Biochemist: What are the two sequences?

Structural biologist: The target is the XisI protein from Armatimonadota, possibly a single domain of it: MKTVDELREAIRVVFAEWEKLPRLPSHWNVVGVSDTAHDRYTLNHINYKNDRYDSSLLAHLEIRDGKIWILTDNTEEGVATDLVREGVPKSLIVLGFYIPATREAGEFAVA

The starting binder is a nanobody, numbered sequentially rather than by an antibody scheme: EVQLVESGGGLVQPGGSLRLSCAASGVTGRILIMGWFRQAPGKGREFVATHERYFIGGRTNYADSVKGRFTISRDNAGNSVYLQMNSLRAEDTAVYYCLFVTRDRSRSGKFYTYWGQGTQVTVSS

Co-folded model of the target and the binder:
Amino acid sequence: MKTVDELREAIRVVFAEWEKLPRLPSHWNVVGVSDTAHDRYTLNHINYKNDRYDSSLLAHLEIRDGKIWILTDNTEEGVATDLVREGVPKSLIVLGFYIPATREAGEFAVA
Amino acid sequence: EVQLVESGGGLVQPGGSLRLSCAASGVTGRILIMGWFRQAPGKGREFVATHERYFIGGRTNYADSVKGRFTISRDNAGNSVYLQMNSLRAEDTAVYYCLFVTRDRSRSGKFYTYWGQGTQVTVSS
């Protein structure tokens, strides 16, 4: 069993590690934005070229009813994999970008 | 230990083509970024191209000086990266280095950057 604060800490650690992805002269980085007051968390890919910024969403997570809901995941390996490595039980992770029938067939929580 | 081995360099006439290859061995984690940099005599190392594998579908970036002439690609297994260089010019003469950024499988998910030893490309009449 994980508390909501432990879930928040897991998200913070996962985001902090993603933010360490080496920046290259190709003008990109990864930035996490955390709103703990509403439990909304985004991981963003930021490009900078020709004096212009552009951003793309890598992941959108929310904490709802004691579980981490992944509403969007554009990472190749999956942010749920990162959370499990950080110690979050699969029973506390909901792959919200799938419909409930698909979630029932998987290893993560349905809701 | 991780080793990156570049190949495919050589002497070519202006307007010609070369294909560089870089093979990684000893990688125990996931390769997230692959790239090519180059260094001409008396100059600093210059970005050429990258492929960002960690994003679904991948993303490629090119230096303005090579866009439209060079193409970065990778094999399906993801342990090799290639640079197809077309319409070569004298100013493309440099030592070309490949770069891999990996993420290990540990709980922390640490990132590591590896560089190859370089392969010489010379564009001359």

All structures and binding effects here are model predictions, not experimental findings.

Biochemist: Where does the nanobody sit?

Structural biologist: Its CDR3 lies against the target's Trp18, Leu21 and Pro22, reaching toward Asp82, Arg85 and Glu86. CDR2 meets the strand residues His45, Ser56 and Leu58 and the loop from Asn74 to Glu76. CDR1 touches Leu21 and Glu77, and the framework covers Pro25.

Biochemist: What do F55W and R59F do in CDR2? Phe55 rests on the target's His45, Ser56, Leu58 and Asn74, and Arg59 hydrogen-bonds to Ser56.

Structural biologist: The pair is predicted to be damaging. Trp55 trades Asn74 for Leu57, and Phe59 lies against the target's Trp28. Losing the Ser56 hydrogen bond may contribute, as may CDR3's lost contacts with Glu86 and Pro22. We keep the starting design.

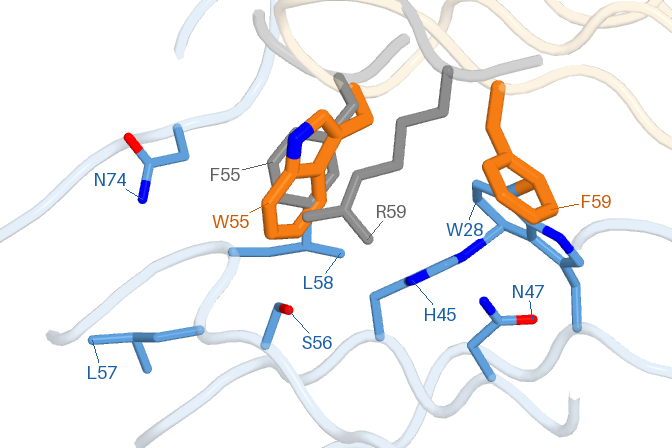
F55W and R59F near target Trp28, His45 and Ser56, with old side chains gray, new ones orange and target residues blue. The close-ups each come from a single predicted structure, whose polar contacts are dashed; the text follows the consensus of the predictions, so the two can differ.

Biochemist: And I56S with S106N? The binder's Ile56 lies against Asn74 and Thr75, with a backbone hydrogen bond to Asn74, while Ser106 grazes Arg85.

Structural biologist: Predicted affinity is essentially unchanged, so neither is kept. The new serine hydrogen-bonds to the backbone of Asn74 and Thr75, and Asn106 stays peripheral. Polar gains may offset reduced packing and Arg107's lost contact with Glu86.

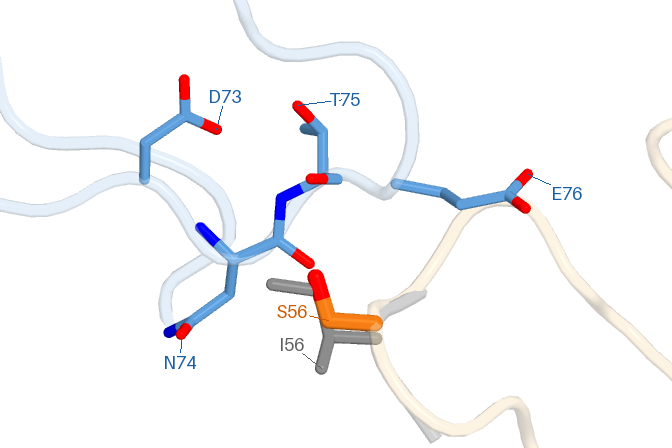
I56S beside target Asn74 and Thr75.

Biochemist: What about I56K at that same loop, with S108K and T113L in CDR3? Ser108 and Thr113 only brush the target's Glu17 and Pro22, respectively.

Structural biologist: This design is predicted to bind more tightly and becomes the best design so far. Lys56 keeps the isoleucine's contacts and adds a hydrogen bond to Asp73's backbone. Leu113 settles against Pro22, while Lys108 remains marginal. Lysine plausibly suits this acidic loop, and leucine the nonpolar proline ring, but their contributions cannot be separated.

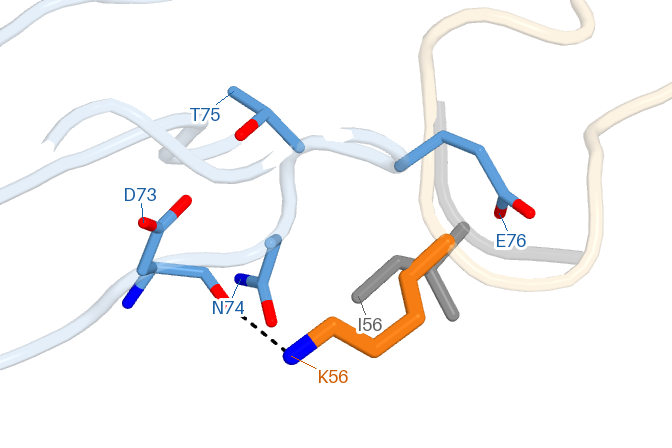
I56K with target Asp73, Asn74 and Thr75.

Biochemist: How do L32V and E52L fare? Leu32 in CDR1 hardly reaches Leu21, and Glu52 in CDR2 hydrogen-bonds to the target's His27 and His45.

Structural biologist: They come out ahead in the prediction, and both are carried forward. Val32 still makes little contact, Leu52 meets the target's Trp28, and framework Asp64 gains a salt bridge to Lys49. Burying a carboxylate costs it its surrounding water, so removing Glu52 may be worth more than its hydrogen bonds.

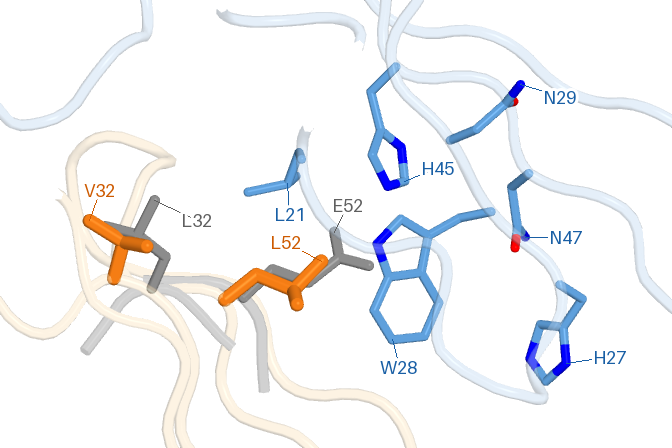
E52L and L32V near target Leu21, His27, Trp28 and His45.

Biochemist: What happens with R53L and Y54F? Arg53 skims Glu76. Tyr54 sits against the target's Trp18, Leu21 and Leu58, its backbone bonded to Glu76.

Structural biologist: Predicted affinity is higher, making this the best design so far. Phe54 keeps those contacts and adds packing against His45, while Leu53 stays at the margin. The binder's Phe47 also reaches Trp28, and Gly57 hydrogen-bonds to Glu76, though Arg30 loses its salt bridge there. The largely hydrophobic pocket probably prefers a ring without a hydroxyl.

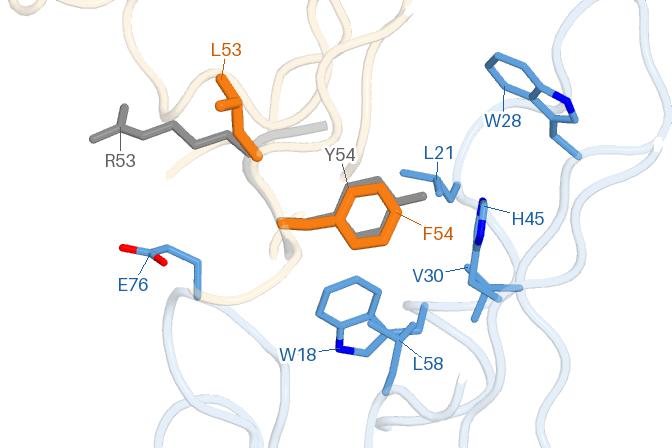
Y54F and R53L with target Trp18, Leu21, His45, Leu58 and Glu76.

Biochemist: And S106D with R107D? Both CDR3 residues now make only glancing contact with the target's Arg85.

Structural biologist: They are predicted to be tolerated, with no real gain, and are not kept. Asp106's backbone hydrogen-bonds to Arg85 and Asp107 leans on it, but neither forms a salt bridge. This edge of the interface seems fairly indifferent to charge.

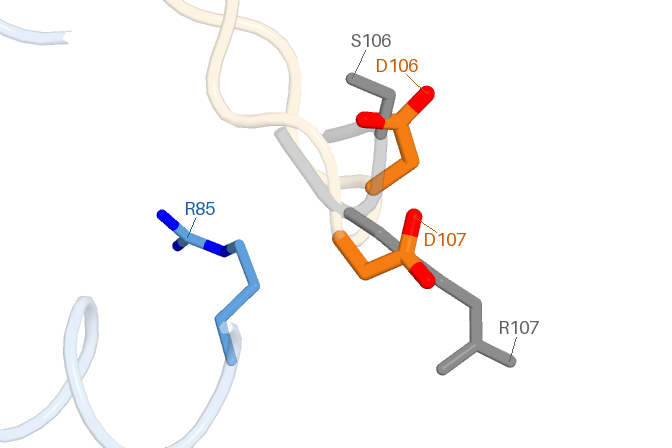
R107D and S106D beside target Arg85.

Biochemist: What of T50W and F55H? In CDR2, Thr50 touches the target's Trp28, and Phe55 covers His45, Ser56 and Leu58.

Structural biologist: The design is predicted to bind more weakly and is dropped. His55 hydrogen-bonds to His45 but leaves Ser56. Trp50 meets Leu24 and His27, and both it and Phe47 are off Trp28. Either the added bulk or the more polar ring could be responsible.

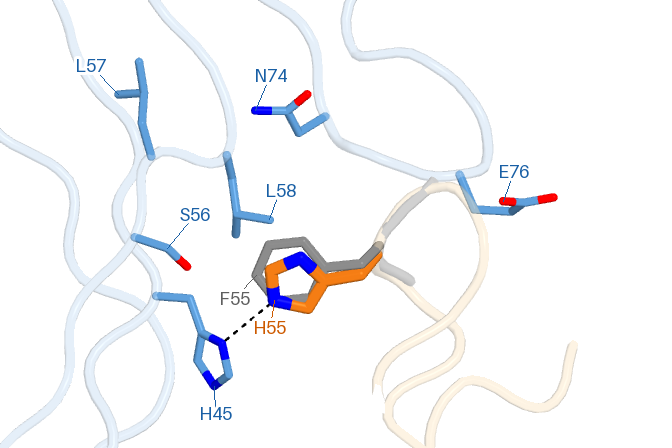
F55H with target His45, Ser56 and Leu58.

Biochemist: Suppose we combine F54Y and K56Y? Phe54 occupies the pocket by Trp18 and Leu21, and Lys56 bonds to the backbone of Asp73 and Asn74.

Structural biologist: That comes out behind the best design so far in the prediction. Tyr54 hydrogen-bonds to His45 instead of packing on it, and Tyr56 holds Asn74 but loses Asp73. The hydroxyl's bond apparently does not compensate for the lost contacts and positive charge.

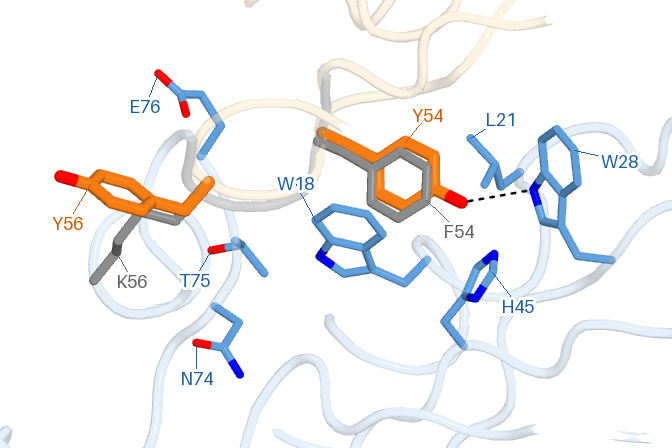
F54Y and K56Y near target Trp18, Leu21, His45 and Asn74.

Biochemist: What about R30A and L53P? Arg30 in CDR1 forms a salt bridge with the target's Glu77, while Leu53 only grazes Glu76.

Structural biologist: Predicted affinity is lower, so both are discarded. Ala30 has no stable partner, Pro53 remains peripheral, and Phe47 and Thr50 come off Trp28. Losing a polar partner for Glu77 may matter, or proline may strain CDR2.

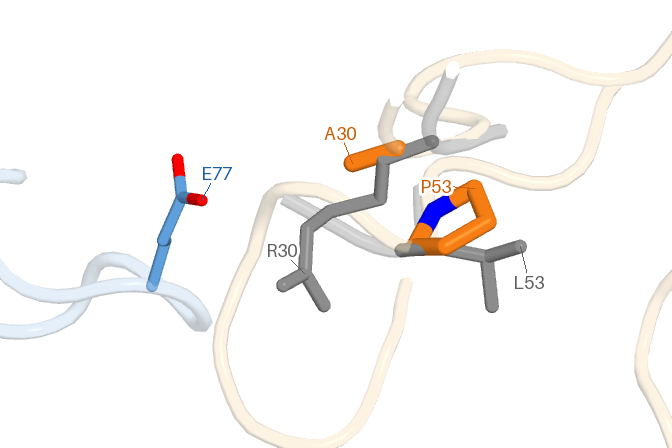
R30A and L53P, shown with target Glu77.

Biochemist: And F54Y with K56P and K108G? Phe54 and Lys56 hold the pocket and the Asn74 loop, and Lys108 now rests on the target's Glu17.

Structural biologist: The combination is predicted to be damaging and is set aside. Tyr54 bonds to His45 but leaves Leu58. Gly108 exchanges Glu17 for a backbone bond to Glu86. Pro56 lies along the loop yet loses both hydrogen bonds, a likely cost of having neither a backbone NH nor a side-chain amine.

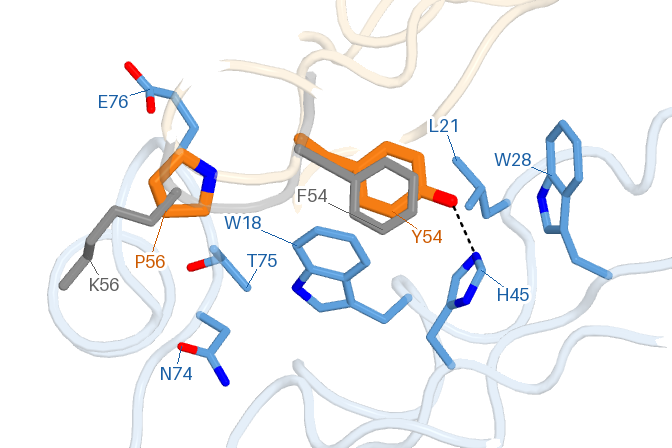
F54Y and K56P near target Trp18, His45, Asn74 and Glu76.

Biochemist: How about R30S and F111W? Arg30 pairs with Glu77, and Phe111 in CDR3 sits against the target's Trp18, Leu21 and Pro22.

Structural biologist: The prediction comes out about level, so the best design so far stands. Ser30 hydrogen-bonds to Glu77. Trp111 keeps all three contacts, adds Lys20 and bonds to Glu17's backbone. Both replacements seem to preserve the old residue's role.

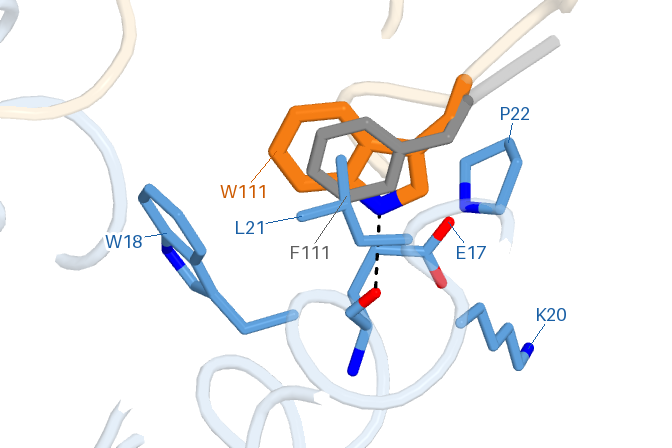
F111W with target Glu17, Trp18, Lys20, Leu21 and Pro22.

Biochemist: What do T50V and F111M do? Thr50 contacts the target's Trp28, and Phe111 spans Trp18, Leu21 and Pro22.

Structural biologist: This design is predicted to bind far more weakly and is dropped. Met111 retains only Leu21, while Val50 leaves Trp28 and just brushes Leu24. A flexible chain probably cannot cover this patch as a flat ring does, although the valine may share the blame.

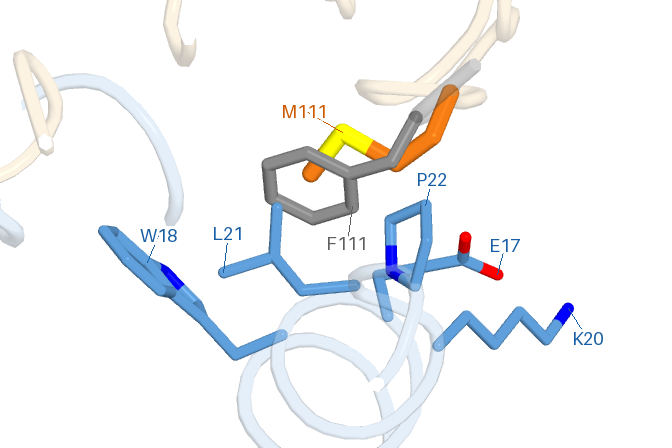
F111M near target Trp18, Leu21 and Pro22.

Biochemist: And R59L with R103K? Arg59 hydrogen-bonds to Ser56. Arg103 in CDR3 lies on the target's Trp18 and forms a salt bridge with Asp82, close to the like-charged Arg85.

Structural biologist: They come out behind in the prediction and are not kept. Leu59 scarcely reaches Ser56. Lys103 loses Trp18 and Asp82 yet stays near Arg85, and Phe111 slips off Trp18 too. Charge alone seems insufficient: arginine's flat guanidinium can lie against a ring while pairing with a carboxylate.

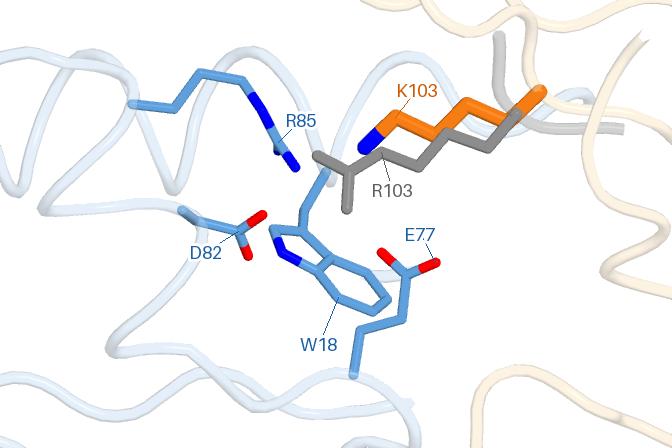
R103K with target Trp18, Asp82 and Arg85.

Biochemist: What about V101R and F111L? Both CDR3 residues touch the target's Pro22, and Phe111 also meets Trp18 and Leu21.

Structural biologist: Predicted affinity is much lower, and both are discarded. Arg101 bonds to Lys20's backbone and lies against Leu21 and Arg23, while Leu111 touches only Lys20 and Leu21. Neither holds Pro22, and position 111 loses Trp18, which probably outweighs the new contacts.

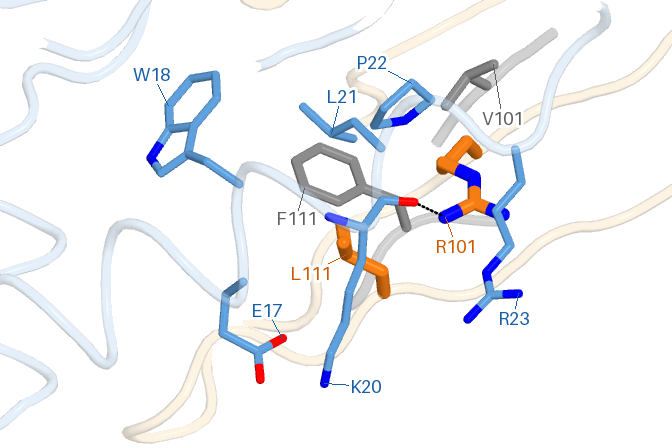
F111L and V101R near target Trp18, Lys20, Leu21, Pro22 and Arg23.

Biochemist: How do I33P, R107Y and F111Y fare? Ile33 in CDR1 contacts the target's Leu21, Arg107 skims Arg85, and Phe111 covers Trp18, Leu21 and Pro22.

Structural biologist: They are predicted to be severely damaging, so none is kept. Pro33 adds Trp28, and Tyr107 lies on Arg85 and hydrogen-bonds to Glu86. However, Tyr111 swaps Trp18 for Lys20, and Arg103 pairs with Glu17 instead of Asp82. An aromatic ring may help only while it reaches Trp18, though proline could also disturb CDR1.

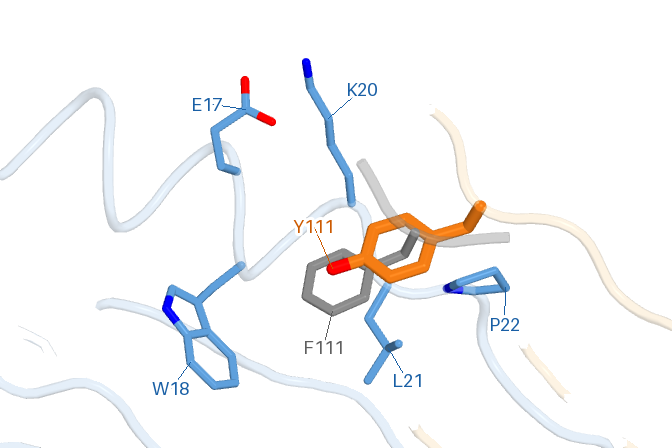
F111Y with target Trp18, Lys20, Leu21 and Pro22.

Biochemist: And L53N with F55L? Leu53 hardly meets Glu76, while Phe55 rests on the target's His45, Ser56 and Leu58.

Structural biologist: The pair is predicted to bind more weakly and is dropped. Asn53 stays marginal, Leu55 keeps only Leu58, and the neighboring Phe54 loses His45. Leucine probably covers too little of the strand surface.

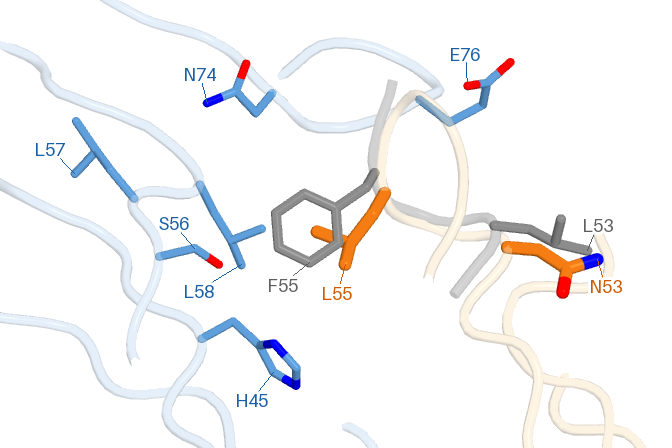
F55L and L53N near target His45, Ser56, Leu58 and Glu76.

Biochemist: Which design is best overall?

Structural biologist: The one carrying L32V, E52L, R53L, Y54F, I56K, S108K and T113L. It is predicted to bind far more tightly than the start, with a confidently modelled interface: EVQLVESGGGLVQPGGSLRLSCAASGVTGRIVIMGWFRQAPGKGREFVATHLLFFKGGRTNYADSVKGRFTISRDNAGNSVYLQMNSLRAEDTAVYYCLFVTRDRSRKGKFYLYWGQGTQVTVSS

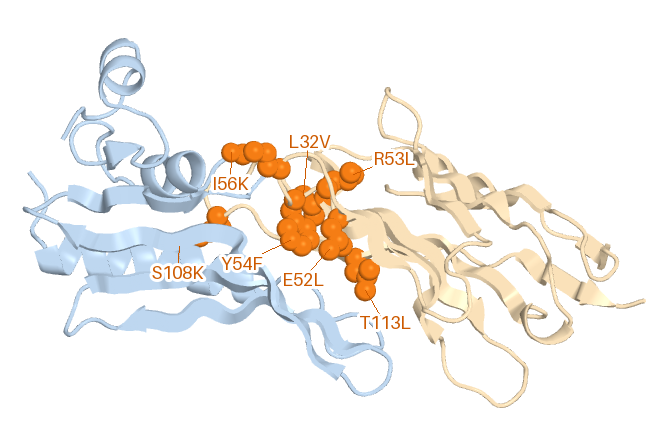
The final complex, with the target pale blue, the binder pale orange and side chains differing from the start as orange spheres.

Biochemist: So what does this target want from a binder?

Structural biologist: The mutations came in groups, so individual preferences are inferences. The predictions favor phenylalanine at binder positions 54 and 55, covering the target's surface from Trp18 and Leu21 to His45 and Leu58. At 111 they favor phenylalanine or tryptophan spanning Trp18, Leu21 and Pro22, with Val101 and Leu113 also on Pro22. Leucine looks preferable to glutamate at 52.

Around that core, they favor lysine at 56 for the Asp73 and Asn74 backbone, arginine at 59 for Ser56, arginine at 103 for Trp18 and Asp82, and a polar partner at 30 for Glu77. Positions 106 and 107 look permissive.

They argue against pulling residue 111 off Trp18, as happens with methionine, leucine and tyrosine, and against replacing Phe55 or Thr50, putting proline at 33, 53 or 56, or trading hydrophobic packing for an extra hydrogen bond.